Reading the interface between a nanobody and a NUDIX hydrolase

The starting design is a nanobody that sits against a helix and the neighboring loops and strands of its target, a NUDIX hydrolase from Alphaproteobacteria.

Target sequence: MQVARQIAALPFRHEDDGTVRVLLVTSREAKRWIIPKGWPWPGCDDWLGAAHEAREEAGIIGRMAPTALGSFVYEKRRSTSIIPVRVTVYLLEVTDMLDDWPEKHERQRAWFTPAEAAQAVDVPGLKAMLQSVADLARSARL

Starting nanobody: QVQLVETGGGLVQPGGSLRLSCTASGFSIRYYFLTWYRQAPGKQRELVAVIDGATGRSNYTDSVRGRFTISRDNTKNMVYLQMNSLKPEDTAVYYCNVYKSSSWGQGTQVTVSS

Structure prediction before any mutation:
């Protein structure tokens, strides 16, 4: 079985009180909370592709960390099979939000605390990753 | 209404330089990822370079890295491709586009003649 690979952005912002918020979007069909993600661009660095997925799906602009935060695996159900997908995640510090963007009418976006975000998403690896962001923010390492 | 027009192509000797321009109208490039693609005869269209109009960050396919530079001017709504150290294998029609657009302009021909 072939392991597919995706890239994602984990958008965040600093709050005045020193805490952070993360941005989630809904998936197009099932309306489940996820982070912006998609397939890598041939010949292009993954962090730039992740920034593009965040622009298209969430309408956000920001500073991308070029070093990955980490990865998680989820299982993508197909009509006749289940394939594992490894998602490499890059932090995106949001600096601006668009009022109109390509997938605005197909997706919702919302700000969560990292703990709320971890509870809102379904994929166990993504939950764990979001909790690690909460720990980093609490220790002032973000 | 939305339009991207490529200019600046021409005939150049190997080792030479050329600067392509892309004029955007009907939208602001600031909010989009802008690309240069190229297509040689009998070949598939391939990505050359990409720039985030908002941040100015860019990337390149390996075959042009270090030789080509993508840039943009948000006040003029233009995207550029500076091509240095040109090789015969760079011969192609070059296209400017917004990422994921299925609508292509006429492009501009670059010919590197040995």
């Amino acid at each position: 079985m072939q392991v597919a690979r995706q890239i994602a952005a984990l958008p965040f912002r600093h709050e005045d009180d020193g805490t952070v918020r993360v941005l989630l979007v809904t998936s197009r069909e099932a309306k489940r909370w996820i982070i912006p993600k998609g397939w890598p661009w041939p010949g292009c660095d993954d962090w730039l592709g992740a920034a593009h997925e965040a622009r298209e799906e969430a309408g956000i602009i920001g500073r991308m960390a070029p070093t990955a935060l980490g990865s998680f695996v989820y299982e993508k159900r197909r009509s006749t099979s289940i394939i594992p997908v490894r998602v490499t995640v890059y932090l995106l510090e949001v600096t601006d939000m668009l009022d109109d963007w390509p997938e605005k009418h197909e997706r919702q976006r919302a700000w969560f605390t990292p703990a709320e975000a971890a509870q809102a998403v379904d994929v166990p690896g993504l939950k764990a990753m979001l909790q690690s962001v909460a720990d980093l923010a609490r220790s002032a390492r973000l | 209404q939305v339009q991207l027009v490529e200019t600046g192509g021409g005939l150049v000797q190997p080792g030479g330089s050329l600067r392509l321009s892309c004029t955007a109208s009907g939208f602001s490039i600031r909010y989009y990822f802008l690309t240069w693609y190229r297509q040689a005869p009998g070949k598939q269209r391939e990505l050359v370079a990409v720039i985030d109009g908002a941040t100015g960050r860019s990337n390149y396919t390996d075959s042009v890295r270090g030789r080509f530079t993508i840039s943009r001017d948000n006040t003029k709504n233009m995207v550029y491709l500076q091509m240095n150290s040109l090789k015969p294998e760079d011969t192609a029609v070059y296209y400017c586009n917004v990422y994921k657009s299925s609508s292509w302009g006429q492009g501009t021909q670059v010919t590197v003649s040995s």

Residues are numbered sequentially along each chain, without an antibody numbering scheme. All structures and outcomes here come from computed predictions, not from measurements of affinity.

The nanobody's Phe33, in CDR1, lies across the target's helical residues Leu48, Ala51, His52 and Arg55. From CDR2, Asp52 forms a salt bridge with target Arg55, Arg57 rests against Trp47, and Asn59 hydrogen-bonds to Asp45. From CDR3, Tyr99 meets target Trp41 and His52. Each step edits the nanobody and is compared with the baseline, the best design so far.

What happens when R57Q puts a neutral amide in CDR2? Predicted binding is greatly improved, and this becomes the baseline. Arg57 only leans on target Trp47. Gln57 keeps that contact, reaches Met64 and hydrogen-bonds to its backbone, while the nanobody's Asn59 gains a bond to the backbone of Asp45. The shorter side chain probably places its polar tip where the target's strand can use it.

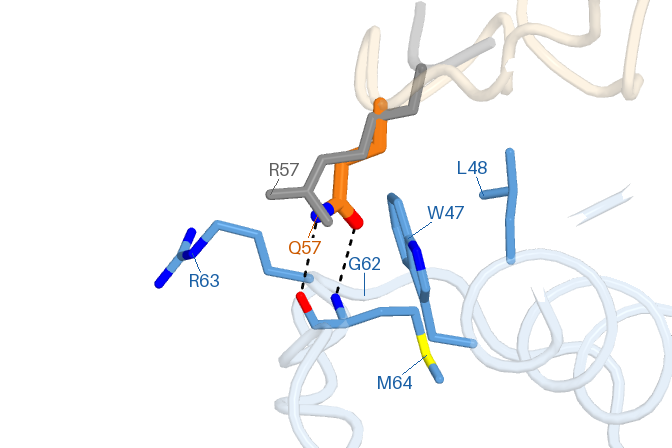
R57Q beside target Trp47 and Met64, with the old side chain gray, the new one orange and target residues blue. Throughout, dashed lines are the polar contacts of just the one model drawn; the discussion ignores those that don't recur across predictions.

How does CDR2 respond to the charges of Q57D+N59R? The design ranks far worse, and the baseline stays. Asp57 makes no lasting contact, giving up the bond to target Met64. Arg59 touches Trp47 but loses asparagine's hydrogen bonds to Asp45, and forms no salt bridge in their place. Either loss could be responsible.

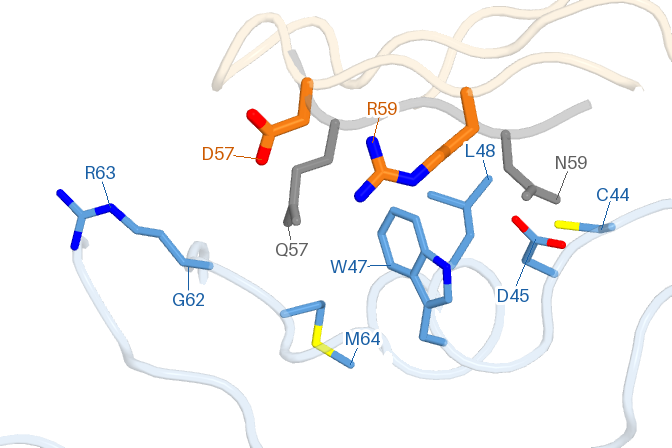
Q57D+N59R near target Asp45, Trp47 and Met64.

What comes of T55V+S101G, in CDR2 and CDR3? The result is a predicted gain, and both edits carry forward. Thr55 only grazes target Ile61 and Gly62. Val55, with a methyl in place of the hydroxyl, settles against Gly62, and its backbone hydrogen-bonds to Arg63, which the nanobody's Gln57 now also touches. Position 101 makes no lasting contact before or after, so valine is the likelier cause, though this step cannot separate the two.

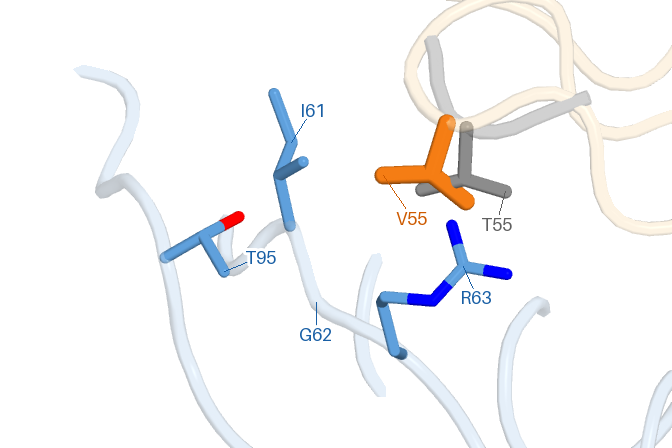
T55V beside target Ile61, Gly62 and Arg63.

What does Y31E+T35N+Y99H do to CDR1 and CDR3? Predicted binding is essentially unchanged, so the baseline holds. Glu31 keeps the contact with target Leu98 and adds a backbone bond to Arg55. Asn35 largely loses threonine's contact with Trp41, and His99 trades Trp41 and His52 for a hydrogen bond to Glu56. Elsewhere, the nanobody's Tyr37 bonds to Trp41 and its Lys100 pairs with Glu53. Gains and losses may cancel.

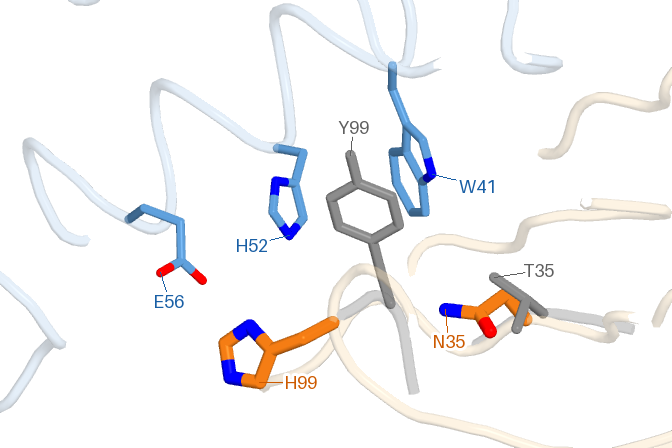
T35N and Y99H near target Trp41, His52 and Glu56.

What if F33M swaps the CDR1 ring for a flexible hydrophobic chain? The predicted loss is large, and the edit is dropped. Phe33 touches target Trp41, Leu48, Ala51, His52 and Arg55, whereas Met33 retains only Leu48. A salt bridge from the nanobody's Arg65 to Asp45 also disappears. Hydrophobicity alone seems insufficient: a broad, flat ring covers helix surface that a thin chain cannot.

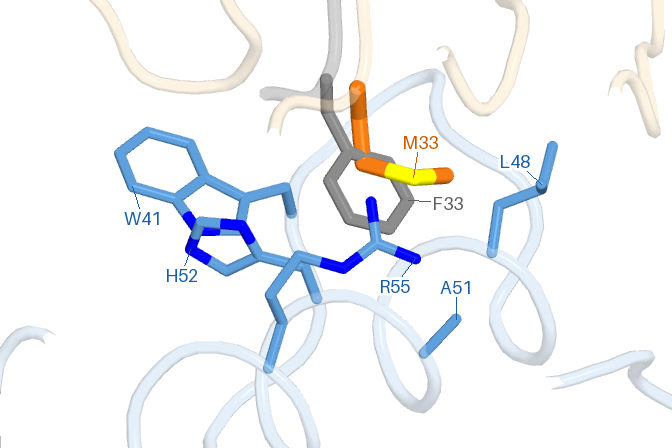
F33M among target Trp41, Leu48, Ala51, His52 and Arg55.

How does a branched residue there fare, alongside two CDR2 edits, in F33L+V50I+S58T? It ranks worse and is set aside. Leu33 reaches only target Leu48 and His52. Ile50 keeps Leu48 but loses valine's contact with Trp41, and position 58 stays marginal, near Trp47. The missing ring is a plausible cause, but the other edits may contribute.

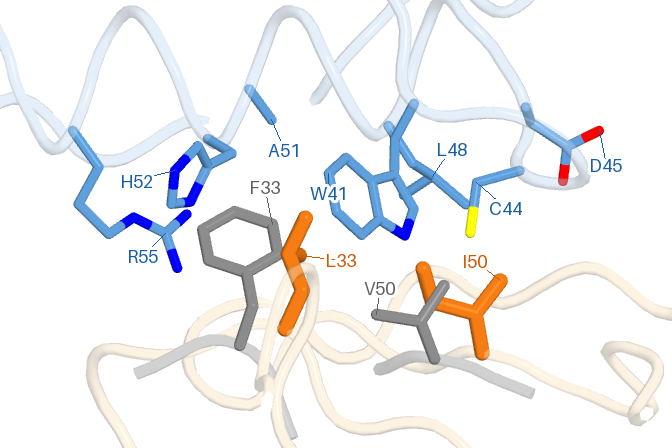
F33L and V50I near target Trp41, Leu48 and His52.

What is the effect of Y32E+A54G, in CDR1 and CDR2? The design ranks about level with the baseline, which is kept. Glu32, like the tyrosine, merely brushes target Arg55, so its charge finds no firm partner. Gly54 lacks the methyl that rests against Ile61, and the backbone bond from the nanobody's Val55 to Arg63 is lost. The contacts do not explain why this costs so little.

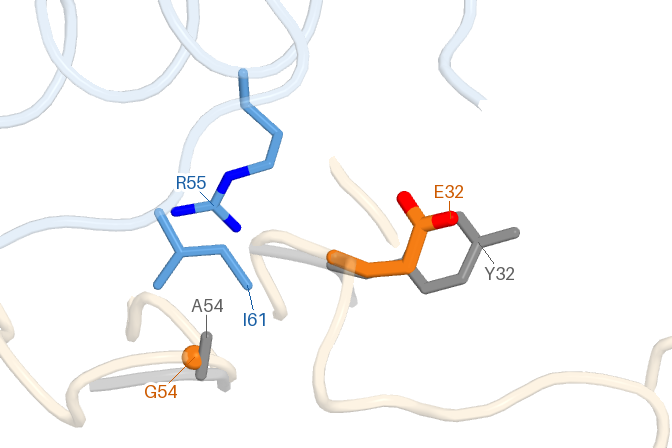
Y32E and A54G beside target Arg55 and Ile61.

What does removing a CDR1 hydroxyl with Y31F do? Predicted binding hardly moves, and Tyr31 stays. Both rings lie against target Leu98, and Phe31 also makes a backbone bond to Arg55. The hydroxyl appears dispensable.

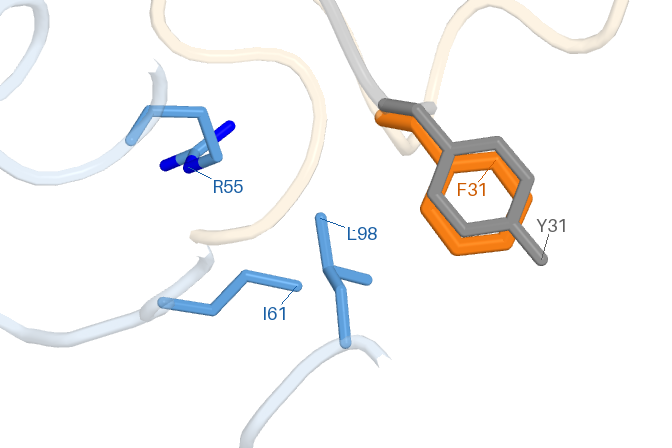
Y31F near target Arg55, Ile61 and Leu98.

How do the CDR1 and CDR2 edits F33Y+D52E+V55D turn out? They are predicted to destabilize the complex severely and are discarded. The variant cannot be placed reliably on the target, so its contacts are unknown. The edits add a hydroxyl to the ring covering the helix, lengthen the partner of target Arg55, and put a charge where valine meets Gly62. Any of these could do harm.

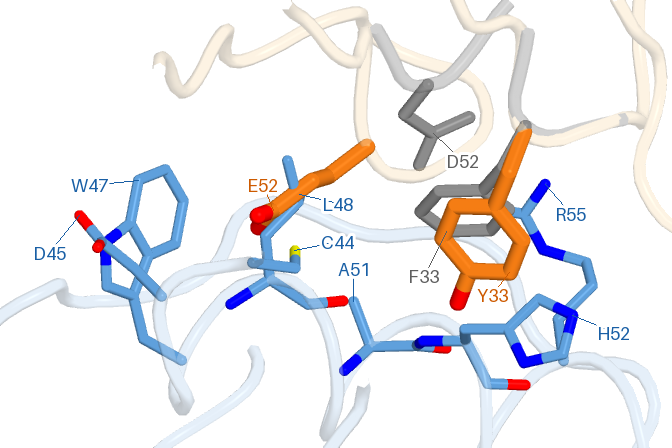
F33Y and D52E laid onto the baseline's pose, near target Leu48, His52 and Arg55.

And Y31Q+D52P, in the same two loops? This is a much poorer predicted binder, so the baseline remains. Again the model finds no dependable placement. Tyr31 lies against target Leu98, but has already been replaced without evident cost. Suspicion falls more on proline, which removes Asp52's salt bridge with target Arg55 and constrains the CDR2 backbone.

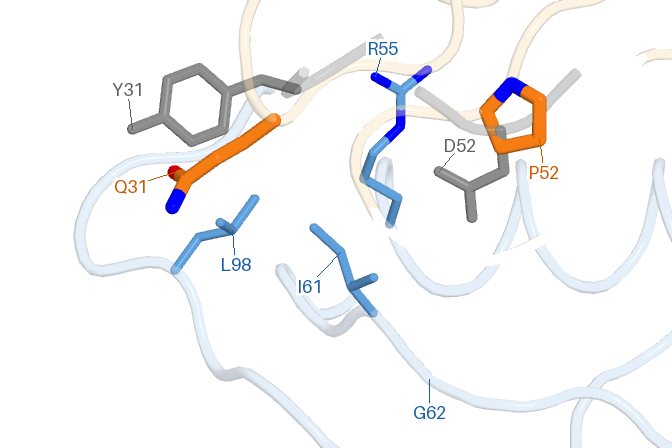
Y31Q and D52P near target Arg55 and Leu98.

What follows from the hydrophobic pair T35F+Q57I, in CDR1 and CDR2? Predicted binding is sharply reduced, and neither edit is kept. Phe35 adds target His52 to threonine's contact with Trp41. Ile57, however, only skims Trp47 and Leu48, losing Arg63 and Met64, and it has no amide for hydrogen bonding. The nanobody's Leu47 and Val50 lose contacts too, so the bulkier Phe35 may also disturb the fit.

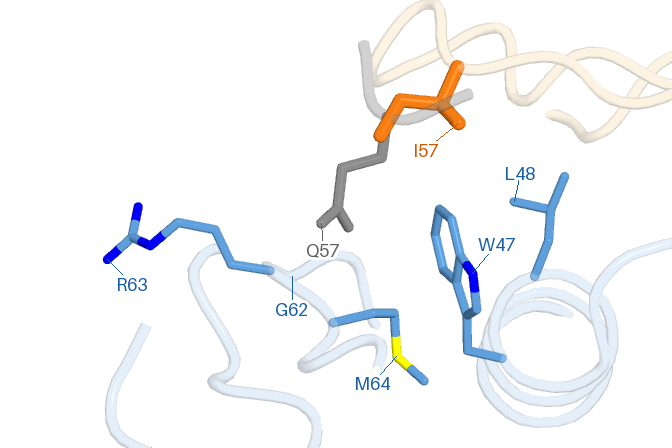
Q57I near target Trp47, Arg63 and Met64.

What do the larger side chains of Y31W+Y99R bring to CDR1 and CDR3? There is no clear predicted change, and the baseline stands. Trp31 adds target Ile61 and a backbone bond to Arg55 while keeping Leu98. Arg99 lies against Trp41 and His52, as tyrosine does. Extra contact does not automatically raise a design's rank.

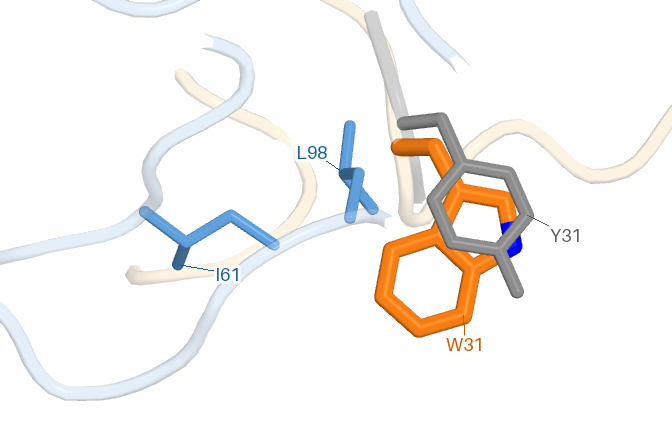
Y31W beside target Ile61 and Leu98.

How do the conservative edits V55I+N59Q+Y99F play out in CDR2 and CDR3? Together they give a large predicted loss and are left behind. Ile55 touches target Arg63 but loses valine's backbone bond to it and the contact with Gly62. Gln59 and Phe99 keep their neighbors and both add Cys44, with Gln59 also bonding to the backbone of Asp45. The salt bridge from the nanobody's Arg65 to Asp45 goes. Isoleucine may be too large for its spot, though it is not tested alone.

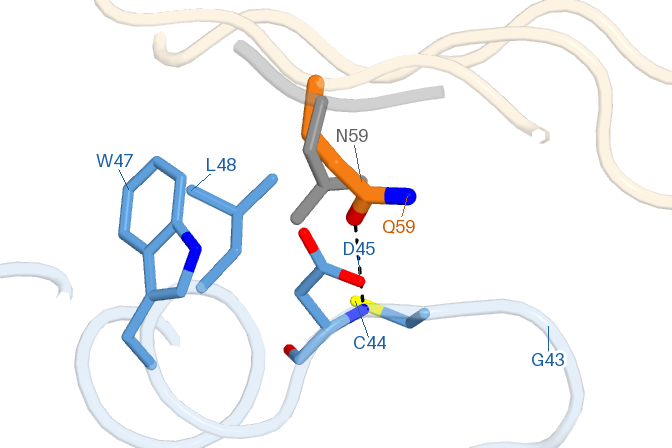
N59Q near target Cys44, Asp45 and Leu48.

Where does Y32N+V50P+D52R, in CDR1 and CDR2, lead? It ranks far below the baseline and is dropped. No trustworthy arrangement of the complex emerges. Tyr32 has little contact to lose, but proline replaces a valine that touches target Trp41 and Leu48, and Arg52 puts a positive charge where aspartate pairs with target Arg55. Repulsion and backbone strain are both plausible.

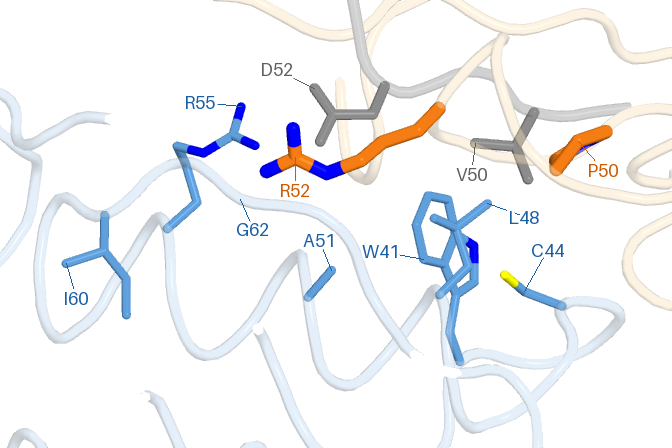
V50P and D52R laid onto the baseline's pose, near target Trp41, Leu48 and Arg55.

What happens when V55T alone restores threonine in CDR2? Predicted binding is greatly reduced, so valine stays. Thr55 again only grazes target Ile61 and Gly62, without the backbone bond to Arg63. The two residues are nearly the same shape, which suggests that this spot prefers a nonpolar surface. It also supports valine as the source of the gain from T55V+S101G.

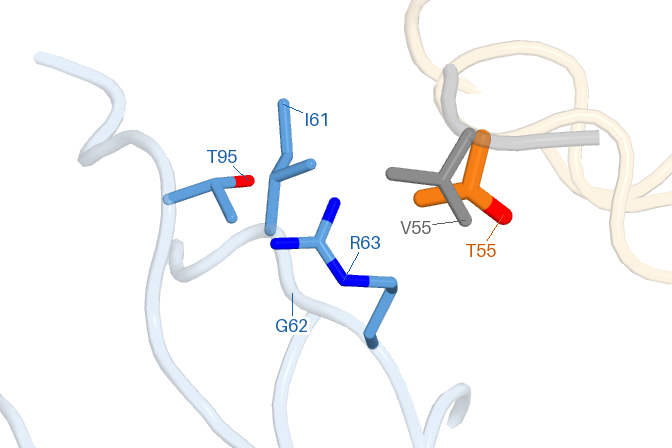
V55T beside target Ile61, Gly62 and Arg63.

What about Y31D+Y32K+Y99L, which replaces three tyrosines in CDR1 and CDR3? This is a better predicted binder and becomes the baseline. Asp31 keeps target Leu98 and makes the backbone bond to Arg55, Lys32 stays marginal, and Leu99 retains Trp41 and His52. The nanobody's Tyr37 bonds to Trp41, its Asn59 touches Trp47 and its Lys100 pairs with Glu53, while its Arg65 loses Asp45. Several of these gains also appear in steps with level outcomes, so the contacts do not fully explain the improvement, and no single edit earns the credit.

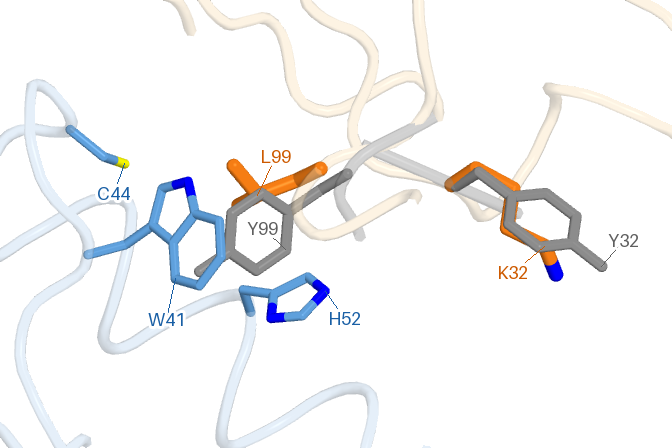
Y32K and Y99L, with target Trp41, Cys44 and His52.

What does D31Y+L34M+G53A change in CDR1 and CDR2? Predicted binding stays about the same, and the baseline is retained. Tyr31 keeps aspartate's contacts with target Arg55 and Leu98 and adds Ile61. Positions 34 and 53 make no lasting contact in either form. This hints that Asp31 is not essential to the preceding gain.

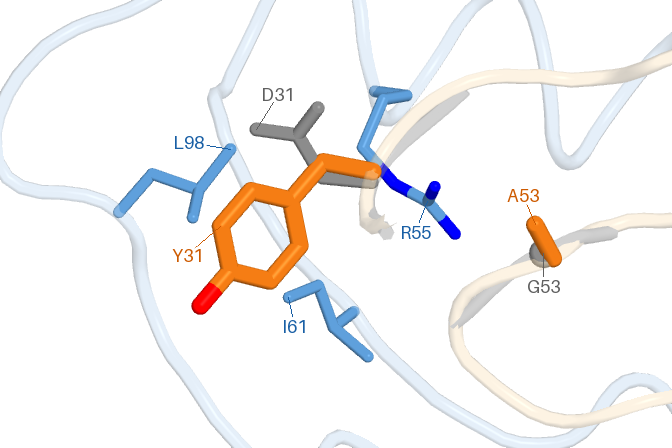
D31Y and G53A near target Arg55, Ile61 and Leu98.

The best design overall carries Y31D+Y32K+T55V+Q57's parent edit R57Q, together with Y99L+S101G. It ranks far better than the start, and its interface is predicted with confidence.

Final nanobody: QVQLVETGGGLVQPGGSLRLSCTASGFSIRDKFLTWYRQAPGKQRELVAVIDGAVGQSNYTDSVRGRFTISRDNTKNMVYLQMNSLKPEDTAVYYCNVLKGSSWGQGTQVTVSS

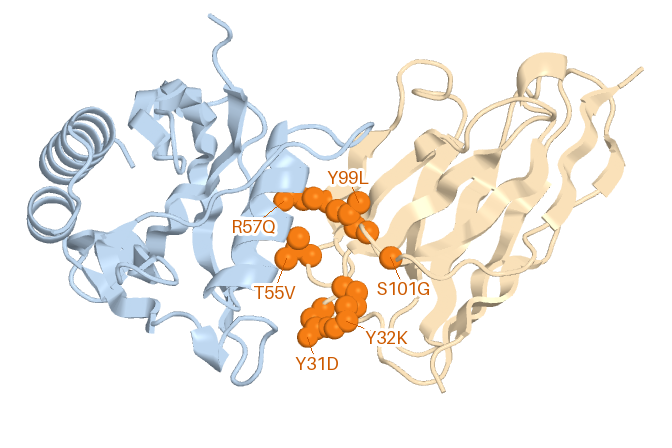
The final complex, with the target pale blue, the nanobody pale orange and side chains that differ from the start as orange spheres.

For this target, the predictions most clearly favor three nanobody residues, each tested by a single edit: the flat ring of Phe33 over the target's helix, the small nonpolar Val55 against Gly62, and the amide of Gln57 bonding to the backbone of Met64. They also support keeping Asp52 opposite target Arg55 and Asn59 beside Asp45, although these change only in combination. Target Trp41 and His52 accept varied side chains from position 99, with leucine in the best design and Lys100 next to it pairing with target Glu53. Positions 31 and 32 appear tolerant.

The predictions disfavor aliphatic replacements for Phe33, a polar or larger residue at 55, and charged or purely hydrophobic residues at 57. Proline at 50 and any replacement of Asp52 also deserve caution, since every variant carrying one loses its reliable placement on the target.